User: The target is a STAS/SEC14 domain-containing protein from Bacillota, possibly just one domain of it, and the binder is a 119-residue nanobody.

Target sequence: MVKYQGKNSNYQLNVDKVKKVFHAQASGFFSEEDGASFLKDYDAITKTFPSKDYALVIDAAELKPSSPAVANMLGTLLQRYMEVPFKSRFLVTQGNIVTISQFKRLGKEIPGWTESVQYVDNFDDALKGI

Starting binder: QVKLQESGGGLVQPGGSLRLSCASSVPVSNMVYMGWYRQAPGKQRELVAGIFDDGFTFYADSVKGRFTISRDDAKNTVFLQMNSLTTEDTAVYYCNAVSVSGGSAREYWGQGTQVTVSS

Modelled complex:
């Protein structure tokens, strides 16, 4: 498990080998430093397990709107979520329309995003779809 | 300190139109997101419409096709054009904004403006 606490943000990256879930949770207002740290930790941790057997669960219901620079980094991250060959992909939104809209806006530019990422209300709903 | 001031609320008949304004004490170009929320008596505050700094807009399903959010950087103002109003649109409407300065984000709310749709 990787944990990070920024000034106005936090994230956790967890590999559950029993459920075969990679859980990426992010909250708050990310700075550029926070975004760079996330990308580095994501790239490192996804090399440590057989991603083809794992579901990706993006838990971003509490992620706040980003500056333009951080939004570009989020777009890079969405591309990398598609480049790692996960078995399935879920986005946990908890019905947050601002969160849903931000990911739809950025995901439109990412090949395969709209077709493969399932938007769900909560983590338990993602687990049911695995 | 950022201040948001809503105006343009009032009493209107069903089928009528109103235009709400949210004036900002700082340039709206400093906002990464601005939105309108509403709260009817006895209900929770709900999103109505939002606009990101790149011009991307989004709406609650209940208002799609009837309401239009826009911003005018020269006037430091965000607008909500409300057409085809029904009694279900009766609420206090709040302006919301998120700005980023020096790597920190801050959220701001206006005091609200009443919209009443009644015969």
């Amino acid at each position: 498990m990787v944990k990070y606490q920024g000034k106005n943000s936090n994230y956790q990256l967890n590999v559950d080998k029993v459920k075969k879930v990679f859980h990426a949770q992010a909250s708050g207002f990310f700075s550029e430093e926070d975004g760079a740290s996330f990308l580095k930790d994501y790239d490192a941790i996804t090399k440590t397990f057989p991603s083809k057997d794992y579901a990706l669960v993006i838990d971003a219901a509490e992620l706040k709107p980003s500056s333009p620079a951080v939004a570009n980094m989020l777009g890079t991250l969405l591309q990398r979520y598609m480049e790692v060959p996960f078995k399935s992909r879920f986005l946990v939104t908890q019905g947050n329309i601002v969160t849903i809209s931000q990911f739809k806006r950025l995901g439109k530019e990412i090949p395969g995003w709209t077709e493969s990422v399932q938007y769900v209300d909560n983590f338990d709903d993602a687990l049911k779809g695995i | 300190q950022v201040k948001l001031q809503e105006s343009g609320g009032g009493l209107v008949q069903p089928g009528g139109s109103l235009r709400l304004s949210c004036a900002s004490s700082v340039p709206v170009s400093n906002m990464v997101y601005m939105g309108w929320y509403r709260q009817a008596p006895g209900k929770q505050r709900e999103l109505v419409a939002g606009i990101f700094d790149d011009g991307f807009t989004f709406y609650a399903d209940s208002v799609k096709g009837r309401f239009t959010i826009s911003r005018d950087d020269a006037k430091n103002t965000v607008f909500l054009q409300m057409n085809s109003l029904t009694t279900e649109d009766t609420a206090v409407y709040y302006c919301n904004a998120v700005s980023v300065s020096g790597g920190s984000a801050r959220e701001y709310w206006g005091q609200g403006t009443q919209v009443t749709v009644s015969s």

Which site are we looking at?

Expert: It spans the target's helical residues P68, I97, V98, S101, Q102, K104, R105 and K108, and its loop residues K7, N8, F29 and K64 through S67. Numbering runs sequentially along each chain, without an antibody scheme. All structures and binding effects here are computed, not measured. The starting design, our first lead, has no reliable pose.

User: The first step substitutes D to E at position 53 in CDR2 and S to R at position 104 in CDR3. Neither has known contacts. What happens to affinity?

Expert: Predicted affinity decreases. The variant also lacks a dependable pose, so contacts cannot explain why. The starting design stays.

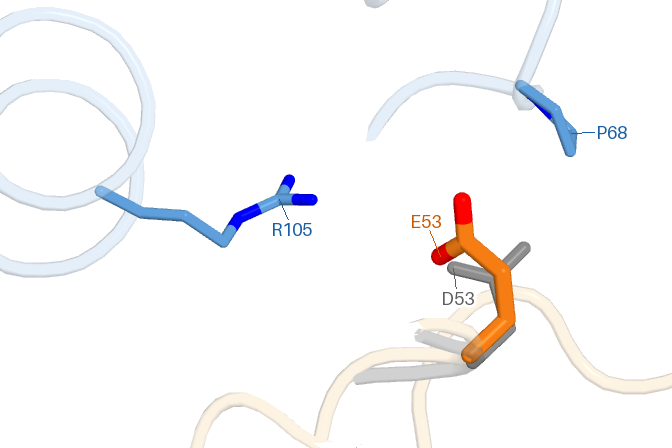
D to E at position 53 near target P68 and R105, with the old side chain gray, the new one orange and target residues blue. These views use one predicted model apiece and draw its polar contacts as dashes; the discussion ignores those that don't recur across predictions.

User: Would F to Y at position 52 in CDR2, with G to L at position 103 in CDR3, make a stronger or weaker candidate? Their contacts are also unknown.

Expert: Weaker, the prediction suggests. The added hydroxyl and bulk produce no settled interface to interpret, and neither is kept.

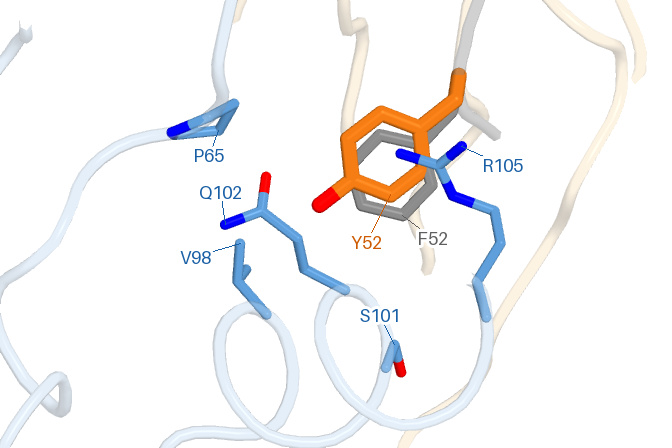
F to Y at position 52, with target P65, V98, S101, Q102 and R105.

User: Were the still unplaced binder to carry F to W at position 52 and S to E at position 104, how would it fare?

Expert: Likely better, and this becomes the current lead. A pose emerges in which W52 packs against target P65, V98, Q102 and R105 and hydrogen-bonds to S101. Tryptophan's broad ring and donor NH plausibly suit this partly polar surface. E104 makes no consistent contact here, though the paired change leaves credit uncertain.

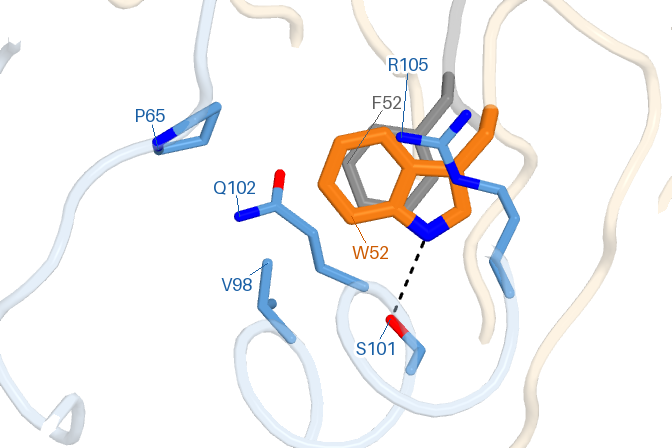
F to W at position 52, with target P65, V98, S101, Q102 and R105.

User: In CDR2, D54 packs and forms a salt bridge with target R105, while F56 lies against target K104, R105 and K108. Following D to N at position 54 and F to L at position 56, how does binding compare?

Expert: It is predicted to be far worse, so both are dropped. No reliable pose remains. Asparagine lacks the charge for a salt bridge, and leucine offers no aromatic face to the basic side chains. Either loss could be responsible.

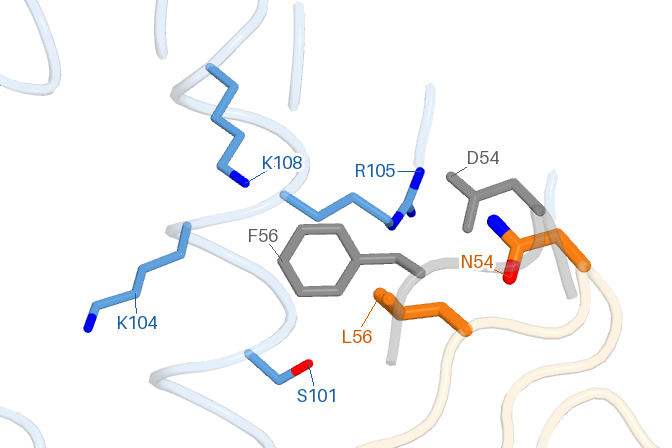
D to N at position 54 and F to L at position 56, with target K104, R105 and K108.

User: Y33 in CDR1 touches target P65 and V98, and F58 in CDR2 touches target I97, V98 and S101. Is Y to L at position 33 with F to Q at position 58 an upgrade or a downgrade?

Expert: A large predicted downgrade, and the current lead stands. The pose becomes uncertain. Polar glutamine probably covers the greasy I97 and V98 poorly, although the change at 33 may contribute.

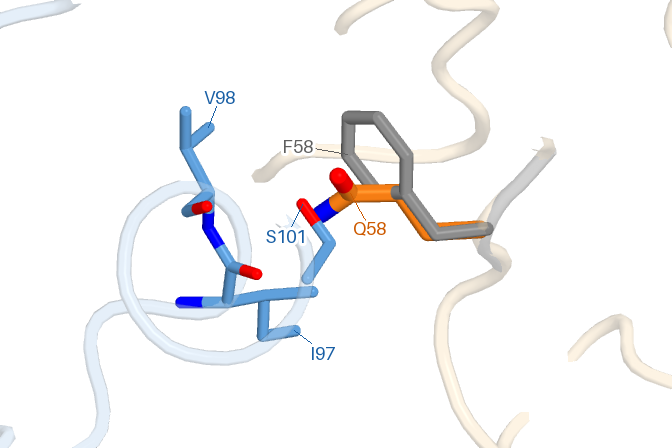
F to Q at position 58, overlaid on the earlier pose with target I97, V98 and S101.

User: W52 has its packing and its bond to target S101, and F56 rests on the basic patch. Evaluate W to F at position 52 with F to Y at position 56.

Expert: Computed affinity decreases, so neither is kept. F52 touches target S101, Q102 and R105 but loses P65, V98 and the hydrogen bond. Y56 packs only on R105, while binder V98 picks up target F29. The smaller ring at 52, which has no donor, is a plausible cause.

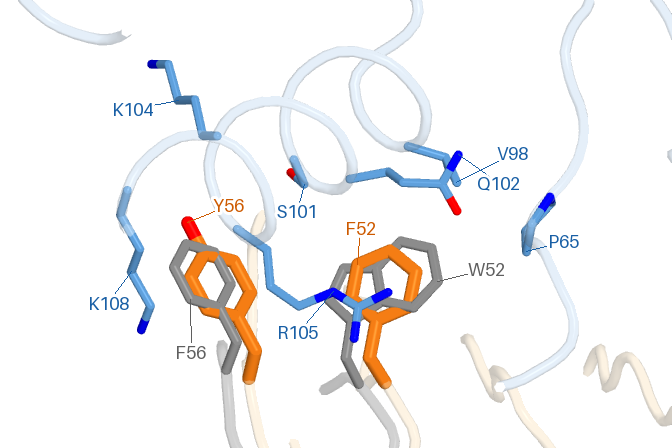
W to F at position 52 and F to Y at position 56, with target P65, V98, S101 and R105.

User: D53 only grazes target P68 and R105, and F56 still meets K104, R105 and K108. Would D to Q at position 53 with F to Y at position 56 be stronger or weaker?

Expert: Stronger, it seems from the prediction, and both enter the current lead. Q53 grazes target P68, Y56 packs on R105, and the binder's framework L47 gains target V98. These contacts don't clearly explain the gain. Tyrosine at 56 is evidently acceptable here, which points toward the loss of W52 as the previous step's problem.

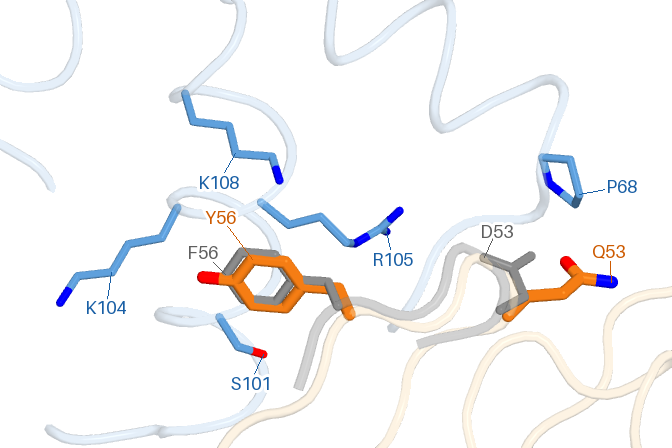
D to Q at position 53 and F to Y at position 56, with target P68, K104, R105 and K108.

User: The binder's A105 in CDR3 packs against target F29. How would it fare with A to L at position 105?

Expert: Likely far better, giving a new current lead. L105 keeps target F29 and also reaches K64, although binder L47 loses target V98. This substitution stands alone, so it earns the credit. Leucine probably buries more nonpolar surface against the phenyl ring and the lysine's hydrocarbon stem.

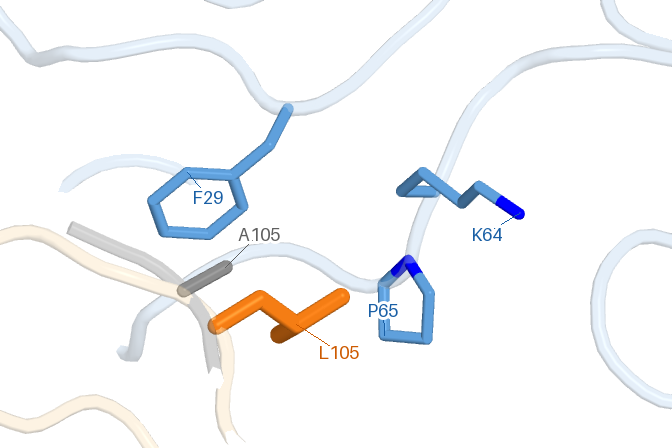
A to L at position 105, with target F29, K64 and P65.

User: G103 just brushes target N8 and F29. Following G to S at position 103, how does binding compare with the current lead?

Expert: It is modelled as worse, so glycine stays. S103 brushes the same residues and binder V98 gains target P65, which doesn't explain the decline. The loop may need glycine's backbone freedom, an idea consistent with the earlier leucine variant.

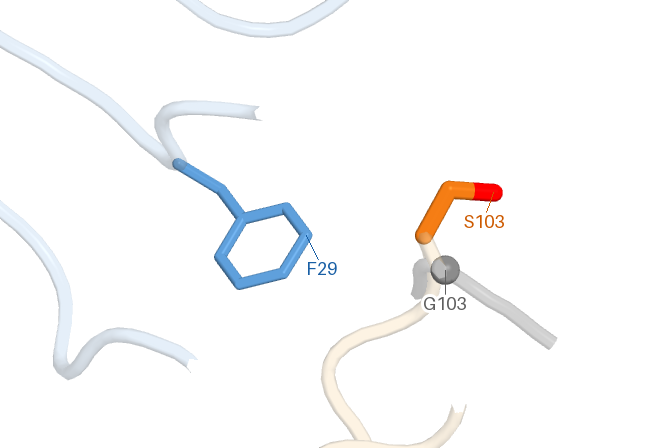
G to S at position 103, with target F29.

User: In the current lead, Y56 lies against target K104, R105 and K108, and V100 in CDR3 against target F29 and S67. Is Y to E at position 56 with V to Q at position 100 an upgrade or a downgrade?

Expert: A large downgrade in the prediction, and both are discarded. E56 forms salt bridges with target R105 and K108, but Q100 only skims S67 and P68, and binder L105 loses K64. New packing by binder L47, W52 and V98 doesn't compensate. Exposed salt bridges may be a poor trade for aromatic and nonpolar packing.

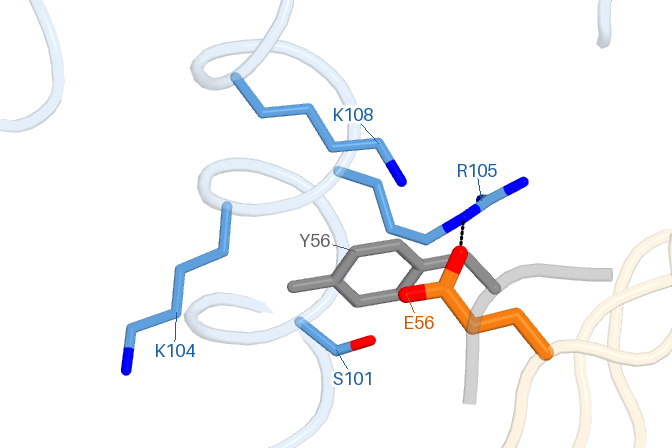
Y to E at position 56, with target K104, R105 and K108.

User: V100 sits on target F29 and S67, and E104 now forms a salt bridge with target K7. Evaluate V to F at position 100 with E to V at position 104.

Expert: Predicted affinity falls sharply, and the current lead holds. F100 packs on target S67 and P68 but leaves F29, V104 finds no stable partner, and binder L105 loses K64. The larger ring may displace CDR3 just as the loop loses its charge pairing.

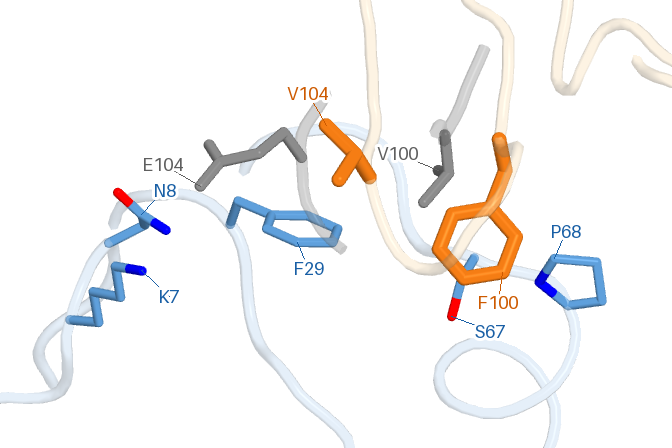
V to F at position 100 and E to V at position 104, with target K7, F29, S67 and P68.

User: F58 covers target I97, V98 and S101, and L105 touches target F29 and K64. Would F to L at position 58 with L to Y at position 105 be stronger or weaker?

Expert: Much weaker, the modelling suggests, so neither is kept. L58 retains the same partners. Y105 packs on target F29, F30 and S66, and hydrogen-bonds to S67 and the backbones of F30 and S67. Despite further gains elsewhere, W52 loses its bond to target S101 and its packing on Q102, and Y33 loses target V98. Tyrosine may make its new contacts by shifting the binder away from more valuable ones, though thinner coverage at 58 could also matter.

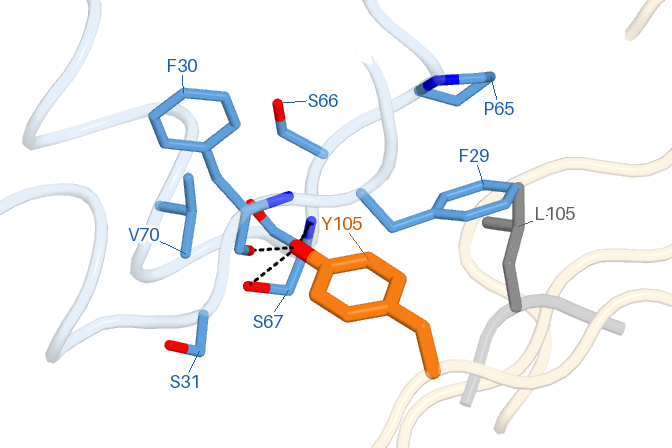
L to Y at position 105, with target F29, F30, S66 and S67.

User: W52 spans target P65, V98, S101, Q102 and R105, while Q53 hardly touches P68. How would the binder fare with W to T at position 52 and Q to M at position 53?

Expert: Likely far worse, so the current lead remains. There is no trustworthy pose. Threonine is probably too small to replace the ring, while methionine's effect cannot be separated out.

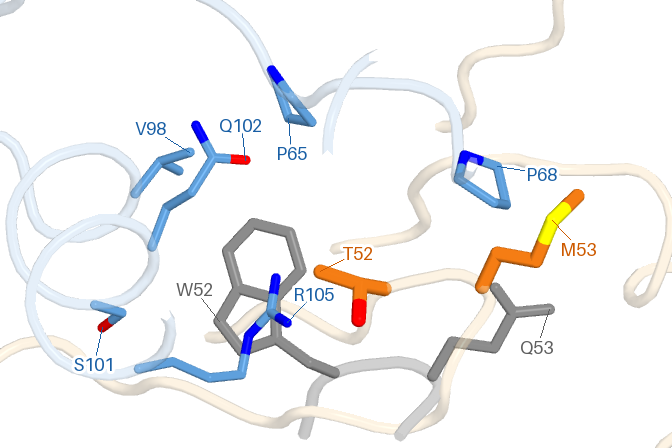
W to T at position 52 and Q to M at position 53, with target P65, P68, V98, S101 and R105.

User: V32 in CDR1 lightly touches target P65 and S66, and V100 packs on F29 and S67. Following V to Q at position 32 and V to L at position 100, how does binding compare?

Expert: It is predicted to be far worse, with no settled pose, and both valines stay. Like glutamine and phenylalanine, leucine may be too long for position 100, but each came with a second substitution.

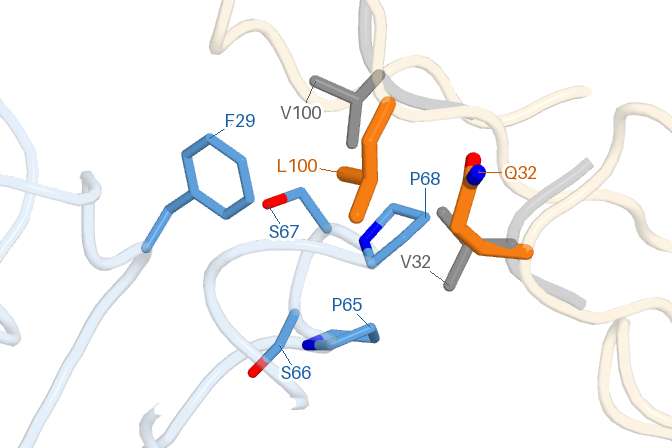
V to Q at position 32 and V to L at position 100, with target F29, P65, S66 and S67.

User: D54 pairs with target R105, and Y59 in CDR2 grazes target I97. Is D to F at position 54 with Y to H at position 59 an upgrade or a downgrade?

Expert: A large computed downgrade, so it is set aside. The binder adopts a different pose, with F54 on target D43, T76 and R80 and H59 making no steady contact. Together with the asparagine variant, this suggests that the salt bridge helps position the binder.

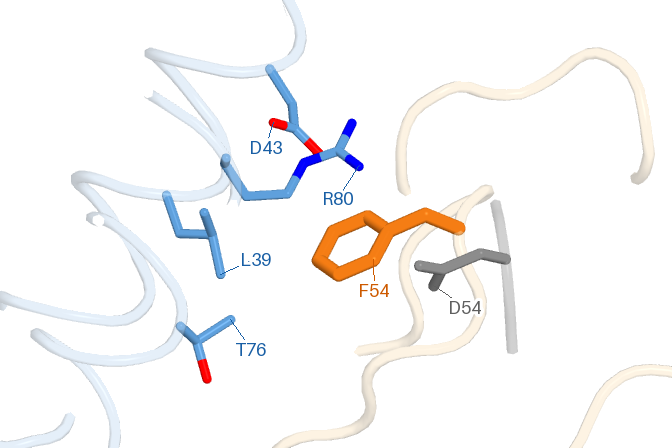
D to F at position 54, with the old binder overlaid on the new pose near target D43, T76 and R80.

User: W52 packs across the site and bonds to target S101, and E104 pairs with target K7. Evaluate W to G at position 52 with E to H at position 104.

Expert: Expected affinity drops steeply, and the current lead is unchanged. No dependable pose survives, plausibly because glycine removes the whole ring while histidine removes the negative charge.

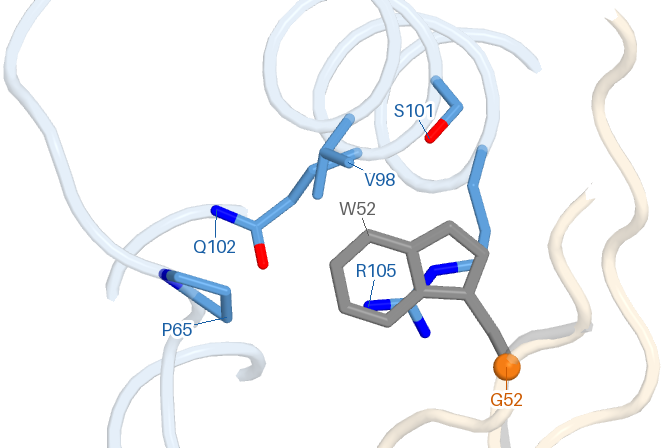
W to G at position 52, overlaid on the earlier pose with target P65, V98, S101, Q102 and R105.

User: Y33 packs on target P65 and V98, while the binder's own V98 in CDR3 has no steady contact. Would Y to N at position 33 with V to L at position 98 be stronger or weaker?

Expert: Stronger, by prediction, and both join the current lead. N33 only brushes target V98, but L98 now packs on P65 and binder L47 regains target V98. Leucine may take over space that tyrosine vacates, so the two could work together.

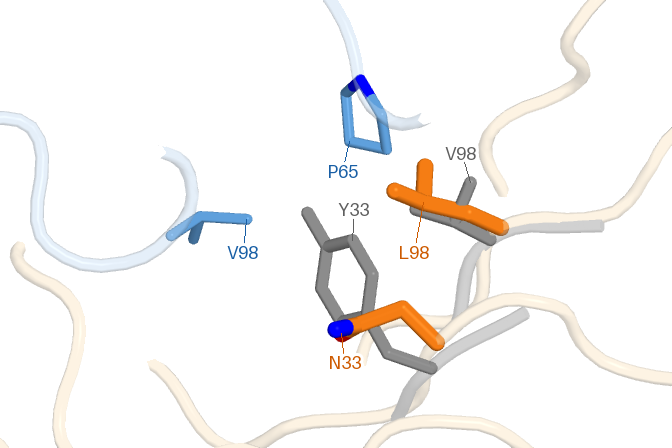
Y to N at position 33 and V to L at position 98, with target P65 and V98.

User: Which design is best overall, and what does this target want?

Expert: That last variant is best, with a confidently modelled interface and far better predicted binding than the start. It carries N33, W52, Q53, Y56, L98, E104 and L105.

Final binder: QVKLQESGGGLVQPGGSLRLSCASSVPVSNMVNMGWYRQAPGKQRELVAGIWQDGYTFYADSVKGRFTISRDDAKNTVFLQMNSLTTEDTAVYYCNALSVSGGELREYWGQGTQVTVSS

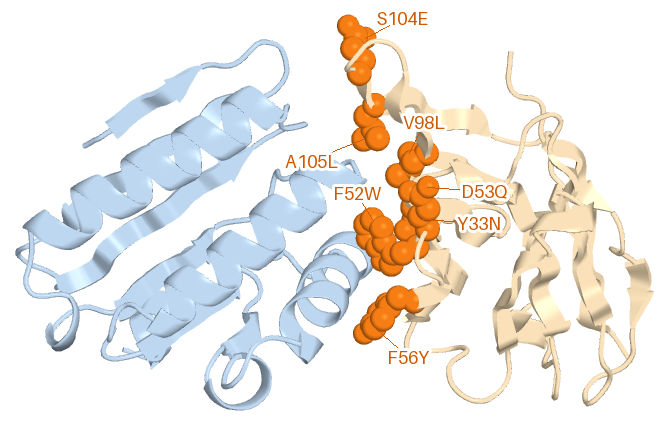
The whole final complex, with the target pale blue, the binder pale orange and side chains that differ from the start as orange spheres.

The predictions favor tryptophan at binder position 52, spanning target P65, V98, Q102 and R105 and bonding to S101. Beside it, they favor an acid at 54 for target R105, an aromatic ring at 56 against R105 and K108, and F58 with L47 over the nonpolar I97 and V98. In CDR3, they favor leucine at 105 against target F29 and K64, compact valine at 100 against F29 and S67, glutamate at 104 for K7, and leucine at 98 on P65, accompanied by the smaller N33.

They disfavor shrinking 52, neutralizing 54 or 104, losing the rings at 56 and 58, enlarging 100, replacing G103, and putting tyrosine at 105. Most of this evidence comes from paired substitutions, with only L105 and G103 isolated. Extra salt bridges or hydrogen bonds do not improve the predictions when they come at the cost of the established packing.